# Mutating a minibinder against a Bacteroidota adenylate cyclase

Target, an adenylate cyclase from Bacteroidota (possibly a single domain): MNILPSQTARELKKYGTAKTRRYELVTILFSDFVNFTQAAEKLSPENLVKCIDEYFRAFDEIIIKNKIEKIKTIGDAYMAAGGVPVANTTNPVDVINAGLEILEHVKKQNNPLFNLRIGVHSGPVVAGIVGIKKFAYDIWGDAVNIASRMESSGESGRLNISGYTYELVKDHFTCFFRGKIKAKNKGIIDMYFVDEEKSIDI

Starting binder: MSYEEQYSMLAQELADITDAMGIIEFEMDRRIDGEYPAIDLDLKFKRDGKISYRKVDVKVPISDYGGDFFLAALGAMRKLLARLRQ

All structures and binding outcomes here were predicted by computer, and none was measured.

## 1. F26T/F69L

Predicted binding was weaker with F26T/F69L than with the starting binder, the first reference. The mutations removed aromatic rings from the binder's first strand and second helix. Neither design had a reliable pose, so contacts could not explain the loss.

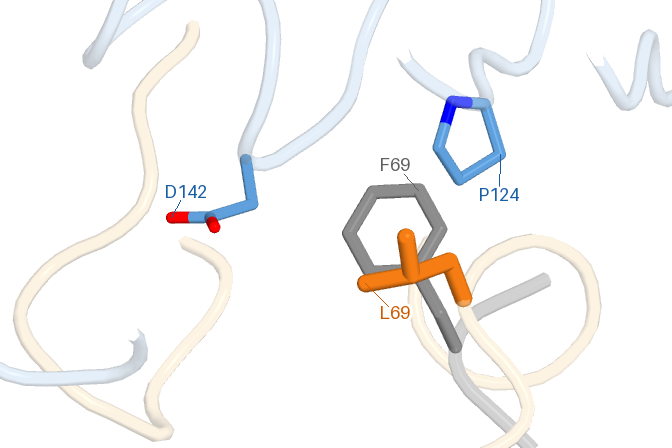
F69L near target P124 and D142, with the old binder overlaid on the new pose (old side chain gray, new orange, target residues blue). Only one of the repeated predictions is pictured each time, with dashes for its possible hydrogen bonds; a bond that most other predictions lack is treated as absent in the text.

## 2. F26L

F26L alone gave a predicted loss. Leucine kept this strand position hydrophobic with less bulk, but the binder's placement remained too uncertain to interpret.

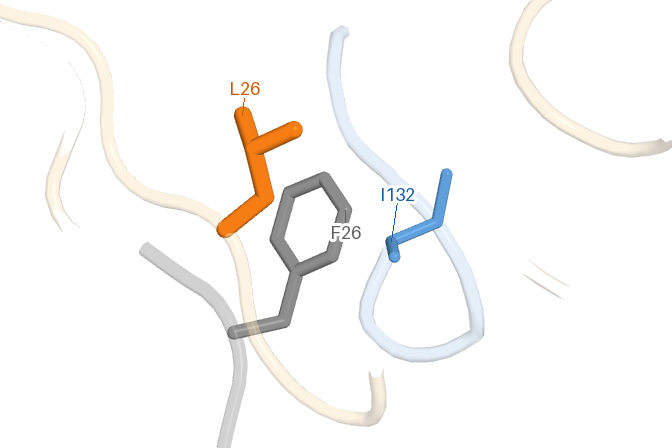
F26L near target I132, with the old binder overlaid on the new pose.

## 3. F26Y

F26Y was predicted to be harmful. Adding a hydroxyl to the ring produced no dependable pose either, leaving the cause unclear.

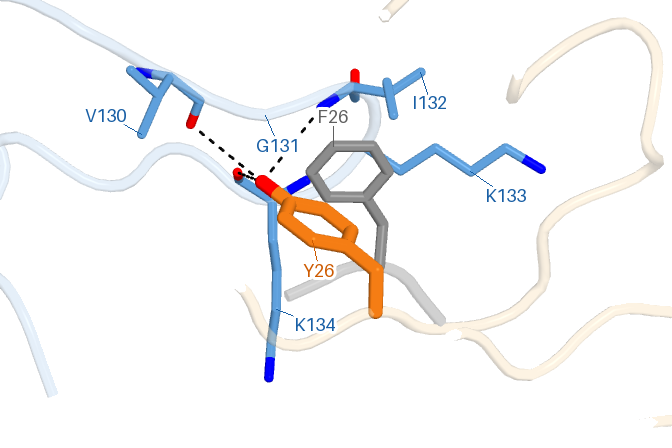
F26Y beside target V130 to K134, with the old binder overlaid on the new pose.

## 4. I23V/F26L/R30S

I23V/F26L/R30S brought a predicted gain and became the reference. A well-defined pose emerged, with backbone hydrogen bonds linking binder V23 and L26 to target R22. L26 also nestled against target T20, R21 and V126, while binder S30 only grazed target T17.

F26L had lost on its own, so its effect may depend on its companions; no single mutation could take the credit.

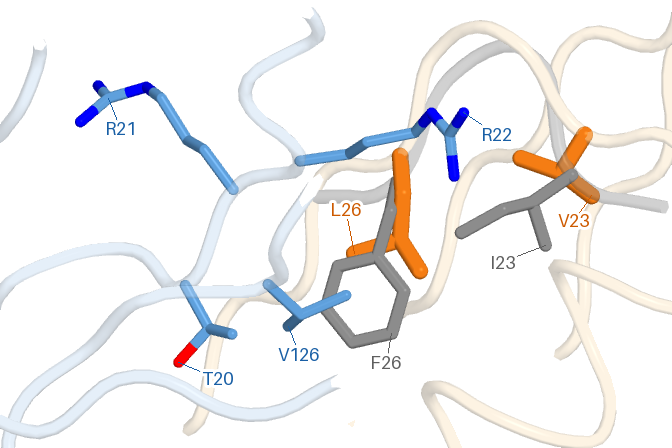
F26L and I23V with target T20, R21, R22 and V126.

## 5. E4L/A15M/D16K

E4L/A15M/D16K, all in the first helix, caused a large predicted loss. In the reference, binder E4 lay against target V130 and G131, A15 against target V126 and W140, and D16 just reached target D142. The mutant could not be placed reliably. Methionine may have overfilled alanine's space, though the other mutations could also have contributed.

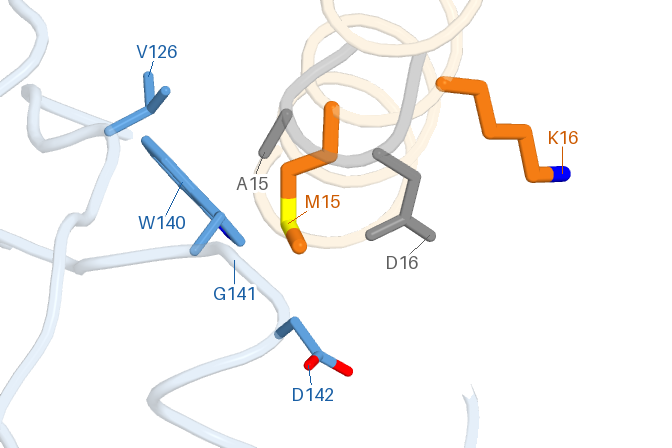
A15M and D16K overlaid on the reference pose, near target V126, W140 and D142.

## 6. S8V

Predicted binding was far weaker with S8V. Binder S8, in the first helix, had rested on target W140, and the mutant had no trustworthy pose. Valine is branched, lacks a hydroxyl and is a poor helix former, so it plausibly fitted badly beside the tryptophan.

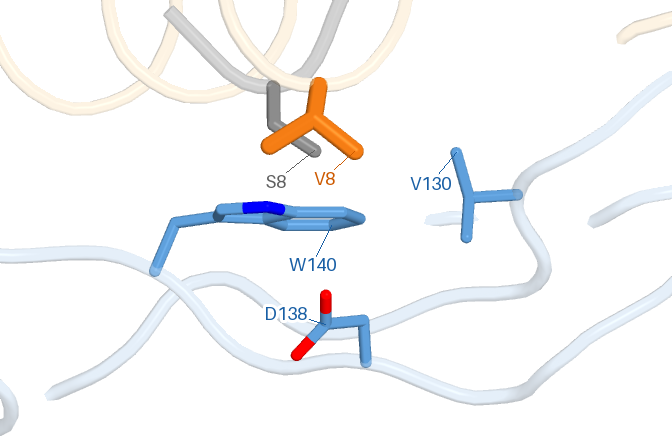
S8V with target V130, D138 and W140.

## 7. D19Y

D19Y was predicted to be very harmful. Binder D19 had tied the first helix to target R22 through a salt bridge, and with tyrosine the pose became uncertain. The lost charge, the added bulk or both may have been responsible.

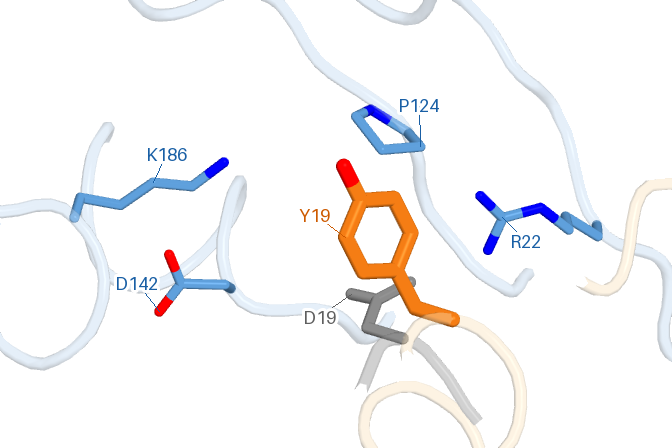
D19Y near target R22, P124, D142 and K186.

## 8. A11L/E27H

A11L/E27H produced a predicted loss. Binder L11 still met target W140, but on the first strand, E27's salt bridges to target K19 and R21 gave way to histidine simply lying against R21. Binder L26 also lost touch with target V126. These losses may have outweighed a new hydrogen bond from binder S8 to target W140.

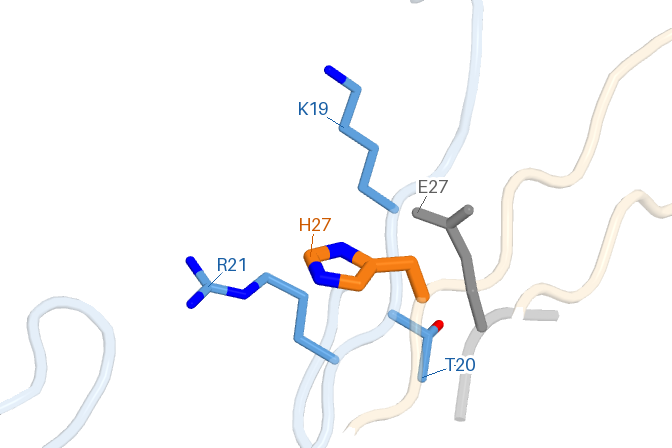
E27H beside target K19, T20 and R21.

## 9. F70E

F70E gave a large predicted gain, making this mutant the reference. In the second helix, phenylalanine had leaned on target I132, which glutamate only brushed, and binder S8 gained a hydrogen bond to target W140. These small changes hardly explained so large an effect. An acid may suit the surroundings, since that target loop carries K133 and K134.

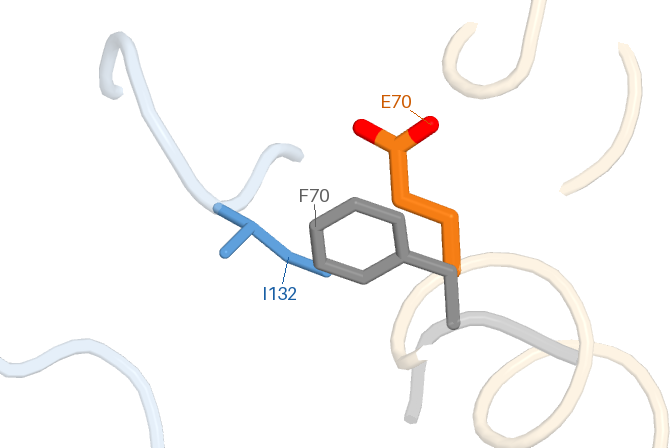
F70E beside target I132.

## 10. E4L/I32Y/G34W

With E4L/I32Y/G34W, predicted binding was much weaker. Binder L4 stayed against target V130. Two previously unengaged binder positions found partners: Y32 in the first strand met target L12, A18 and I132, and W34 in the following loop met target L4 and K13.

However, the pose shifted, and binder L26 left target T20 and V126. Even new bonds from binder D29 to target K19 and from S30 to target A18 apparently could not compensate. New contacts need not make a better interface.

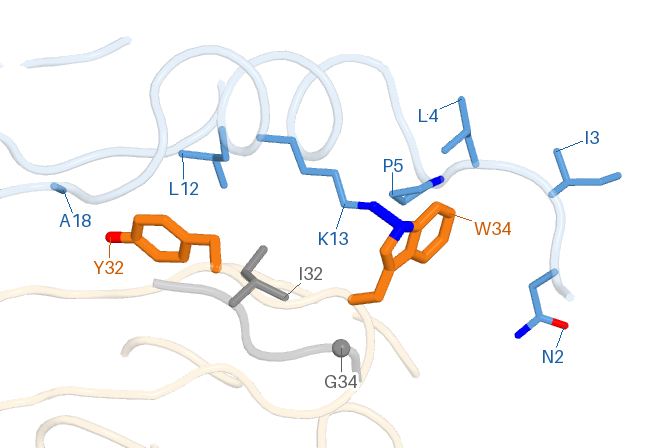
I32Y and G34W near target L4, L12, K13 and A18, with the old binder overlaid on the new pose.

## 11. I24T

I24T was predicted to be harmless, but was not kept. Isoleucine, early in the first strand, had only skimmed target R22, and threonine lightly touched target R22 and E24. This side chain probably contributed little.

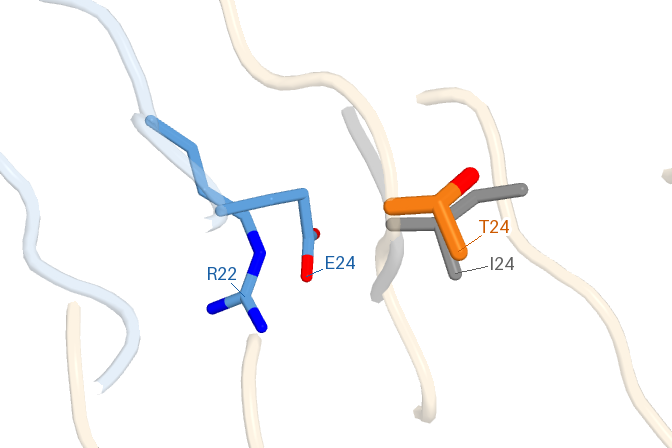
I24T with target R22 and E24.

## 12. V23D/I32Y

A large predicted loss followed V23D/I32Y. Binder loop position 23 gave up its backbone hydrogen bond to target R22, and the binder adopted a different pose, with Y32 against target N185. Both mutants containing I32Y fared badly, which casts suspicion on the ring, although it was never tested alone.

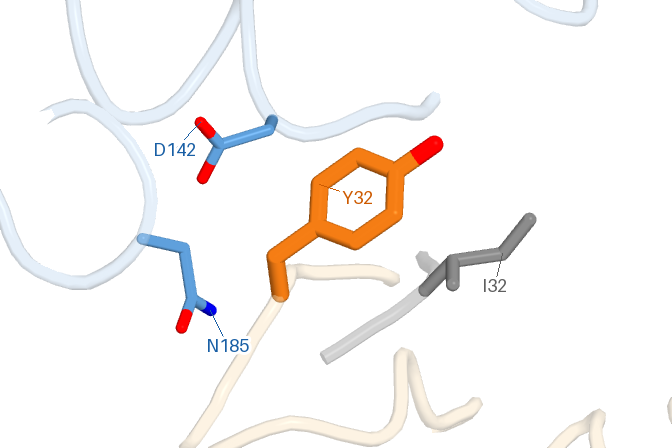
I32Y near target D142 and N185, with the old binder overlaid on the new pose.

## 13. D29E

D29E left predicted binding about the same, and the reference stood. Either acid on the first strand lay against target K19, though binder L26 lost contact with target T20. With the charge preserved, the extra length seemed tolerable.

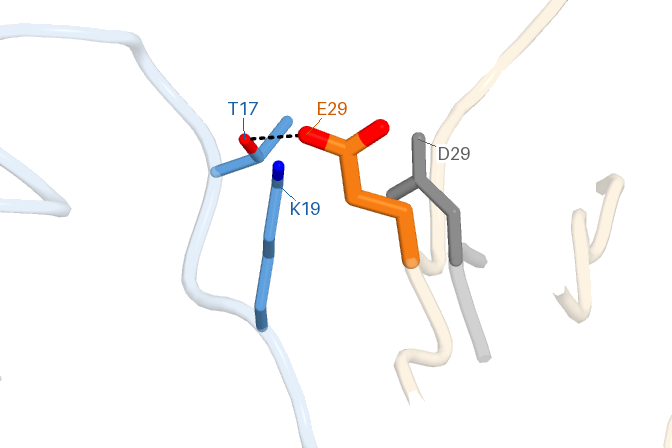
D29E with target T17 and K19.

## 14. S30R/P37M

S30R/P37M was predicted to be helpful and became the reference. Binder S30 had made no lasting contact. The restored arginine paired its backbone with target A18, lay along A18 and I132, and hydrogen-bonded to the backbone of target V130 and G131. In the second strand, M37 just reached target I132, where proline had had no steady partner.

Binder Y3 also engaged target V130, and D29 formed a salt bridge with target K19, while D19 lost its bridge to target R22. Arginine's reach and hydrogen-bond donors offer a plausible explanation, but the mutations were not separated.

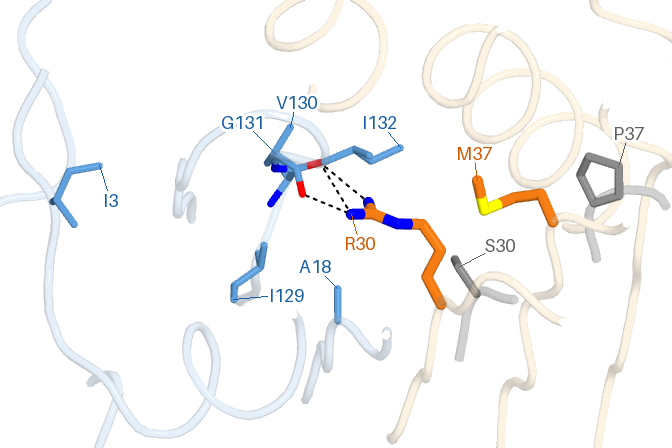
S30R and P37M with target A18, V130, G131 and I132.

## 15. M28R

M28R led to a large predicted loss. Binder M28 had shared a backbone hydrogen bond with target T20 and packed against it; the mutant had no convincing pose. A charged side chain probably suited this spot poorly, especially along a target strand already rich in basic residues.

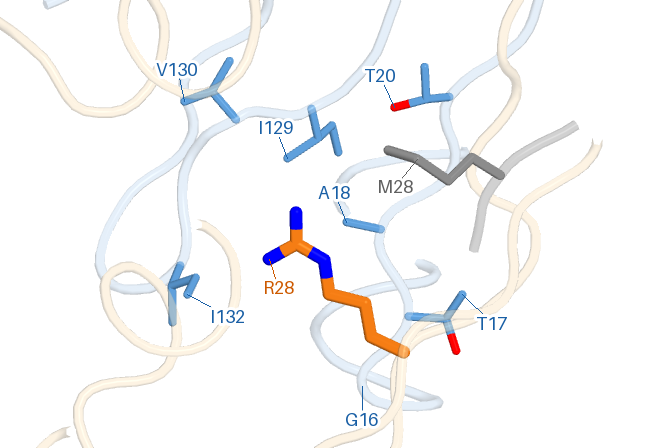
M28R overlaid on the reference pose, near target A18, T20 and I129.

## 16. E4K/D29P

Predicted binding was far weaker with E4K/D29P. Binder E4 had touched target V130, while D29 had met target T17 and bridged to K19. No reliable pose remained. Proline lacks a backbone NH and may have distorted the strand, while lysine may have been repelled by the target's basic loop.

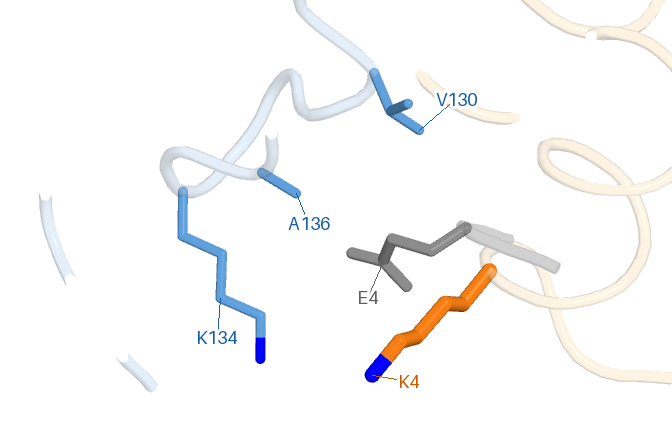
E4K overlaid on the reference pose, near target V130, K134 and A136.

## 17. I24Q/E70Q

I24Q/E70Q was predicted to be neutral and was not carried forward. Binder Q24 retained the backbone hydrogen bond to target R22. In this reference, binder E70 contacted target I132 and formed a salt bridge with K133, whereas Q70 only grazed I132, and binder R30 lost its contact there. The bridge thus looked dispensable, suggesting that the earlier gain at position 70 owed more to polarity, or to removing the ring, than to charge.

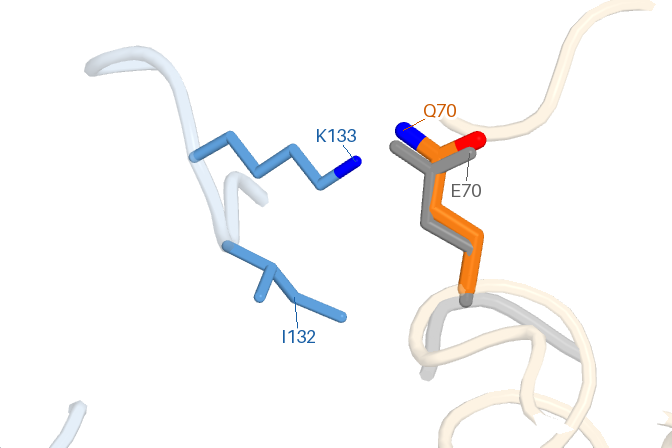
E70Q beside target I132 and K133.

## 18. A15F/M28T/R30I

A15F/M28T/R30I resulted in a large predicted loss. The strand's backbone pairing survived, but binder T28 no longer packed against target T20, and I30 lacked arginine's hydrogen bonds to target V130 and G131. Binder Y3 also let go of that loop. On the first helix, F15 spread over target P124 to V126, G141 and D142 but missed W140.

Binder D16 came close to the like-charged target D142. Together these changes seemingly outweighed gained bonds from binder D19 to target R22 and from D29 to target T17.

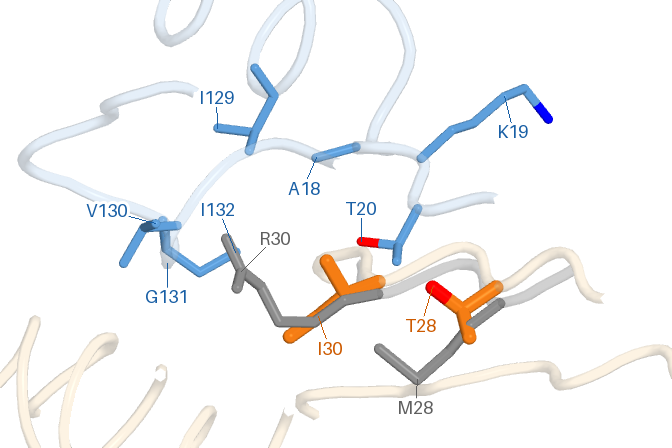
R30I and M28T with target A18, T20, V130, G131 and I132.

## What the predictions favor

The best design was mutant 14, with far stronger predicted binding than the start and a confidently modelled interface. It carried I23V/F26L/P37M/F70E, position 30 having returned to arginine.

Final binder: MSYEEQYSMLAQELADITDAMGVIELEMDRRIDGEYMAIDLDLKFKRDGKISYRKVDVKVPISDYGGDFELAALGAMRKLLARLRQ

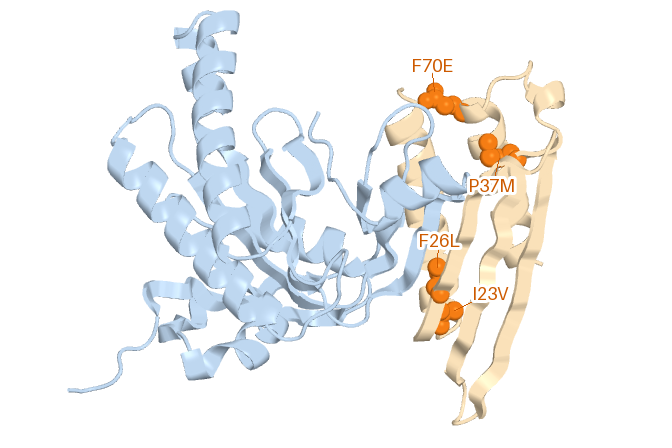
The final complex, with the target pale blue, the binder pale orange and side chains that differ from the start as orange spheres.

The predictions favor a binder strand that pairs with the target's backbone, joining binder L26, M28, R30 and I32 to target R22, T20, A18 and G16, respectively. The preferred side chains are non-aromatic and hydrophobic at 23, 26, 28 and 32, acidic at 27 and 29 near target K19 and R21, and arginine at 30 to reach the target loop around V130.

On the binder's first helix, Y3, E4 and Y7 cover target V130, while Q12 and the small S8, A11 and A15 surround target W140. On the second, F69 meets target I132, and binder position 70 does best with a polar residue.

The single mutations argue against valine at binder position 8, tyrosine at 19 and arginine at 28. Less directly, the combinations warn against bulk at 11, 15, 32 or 34, an acid at 23, and proline within the pairing strand.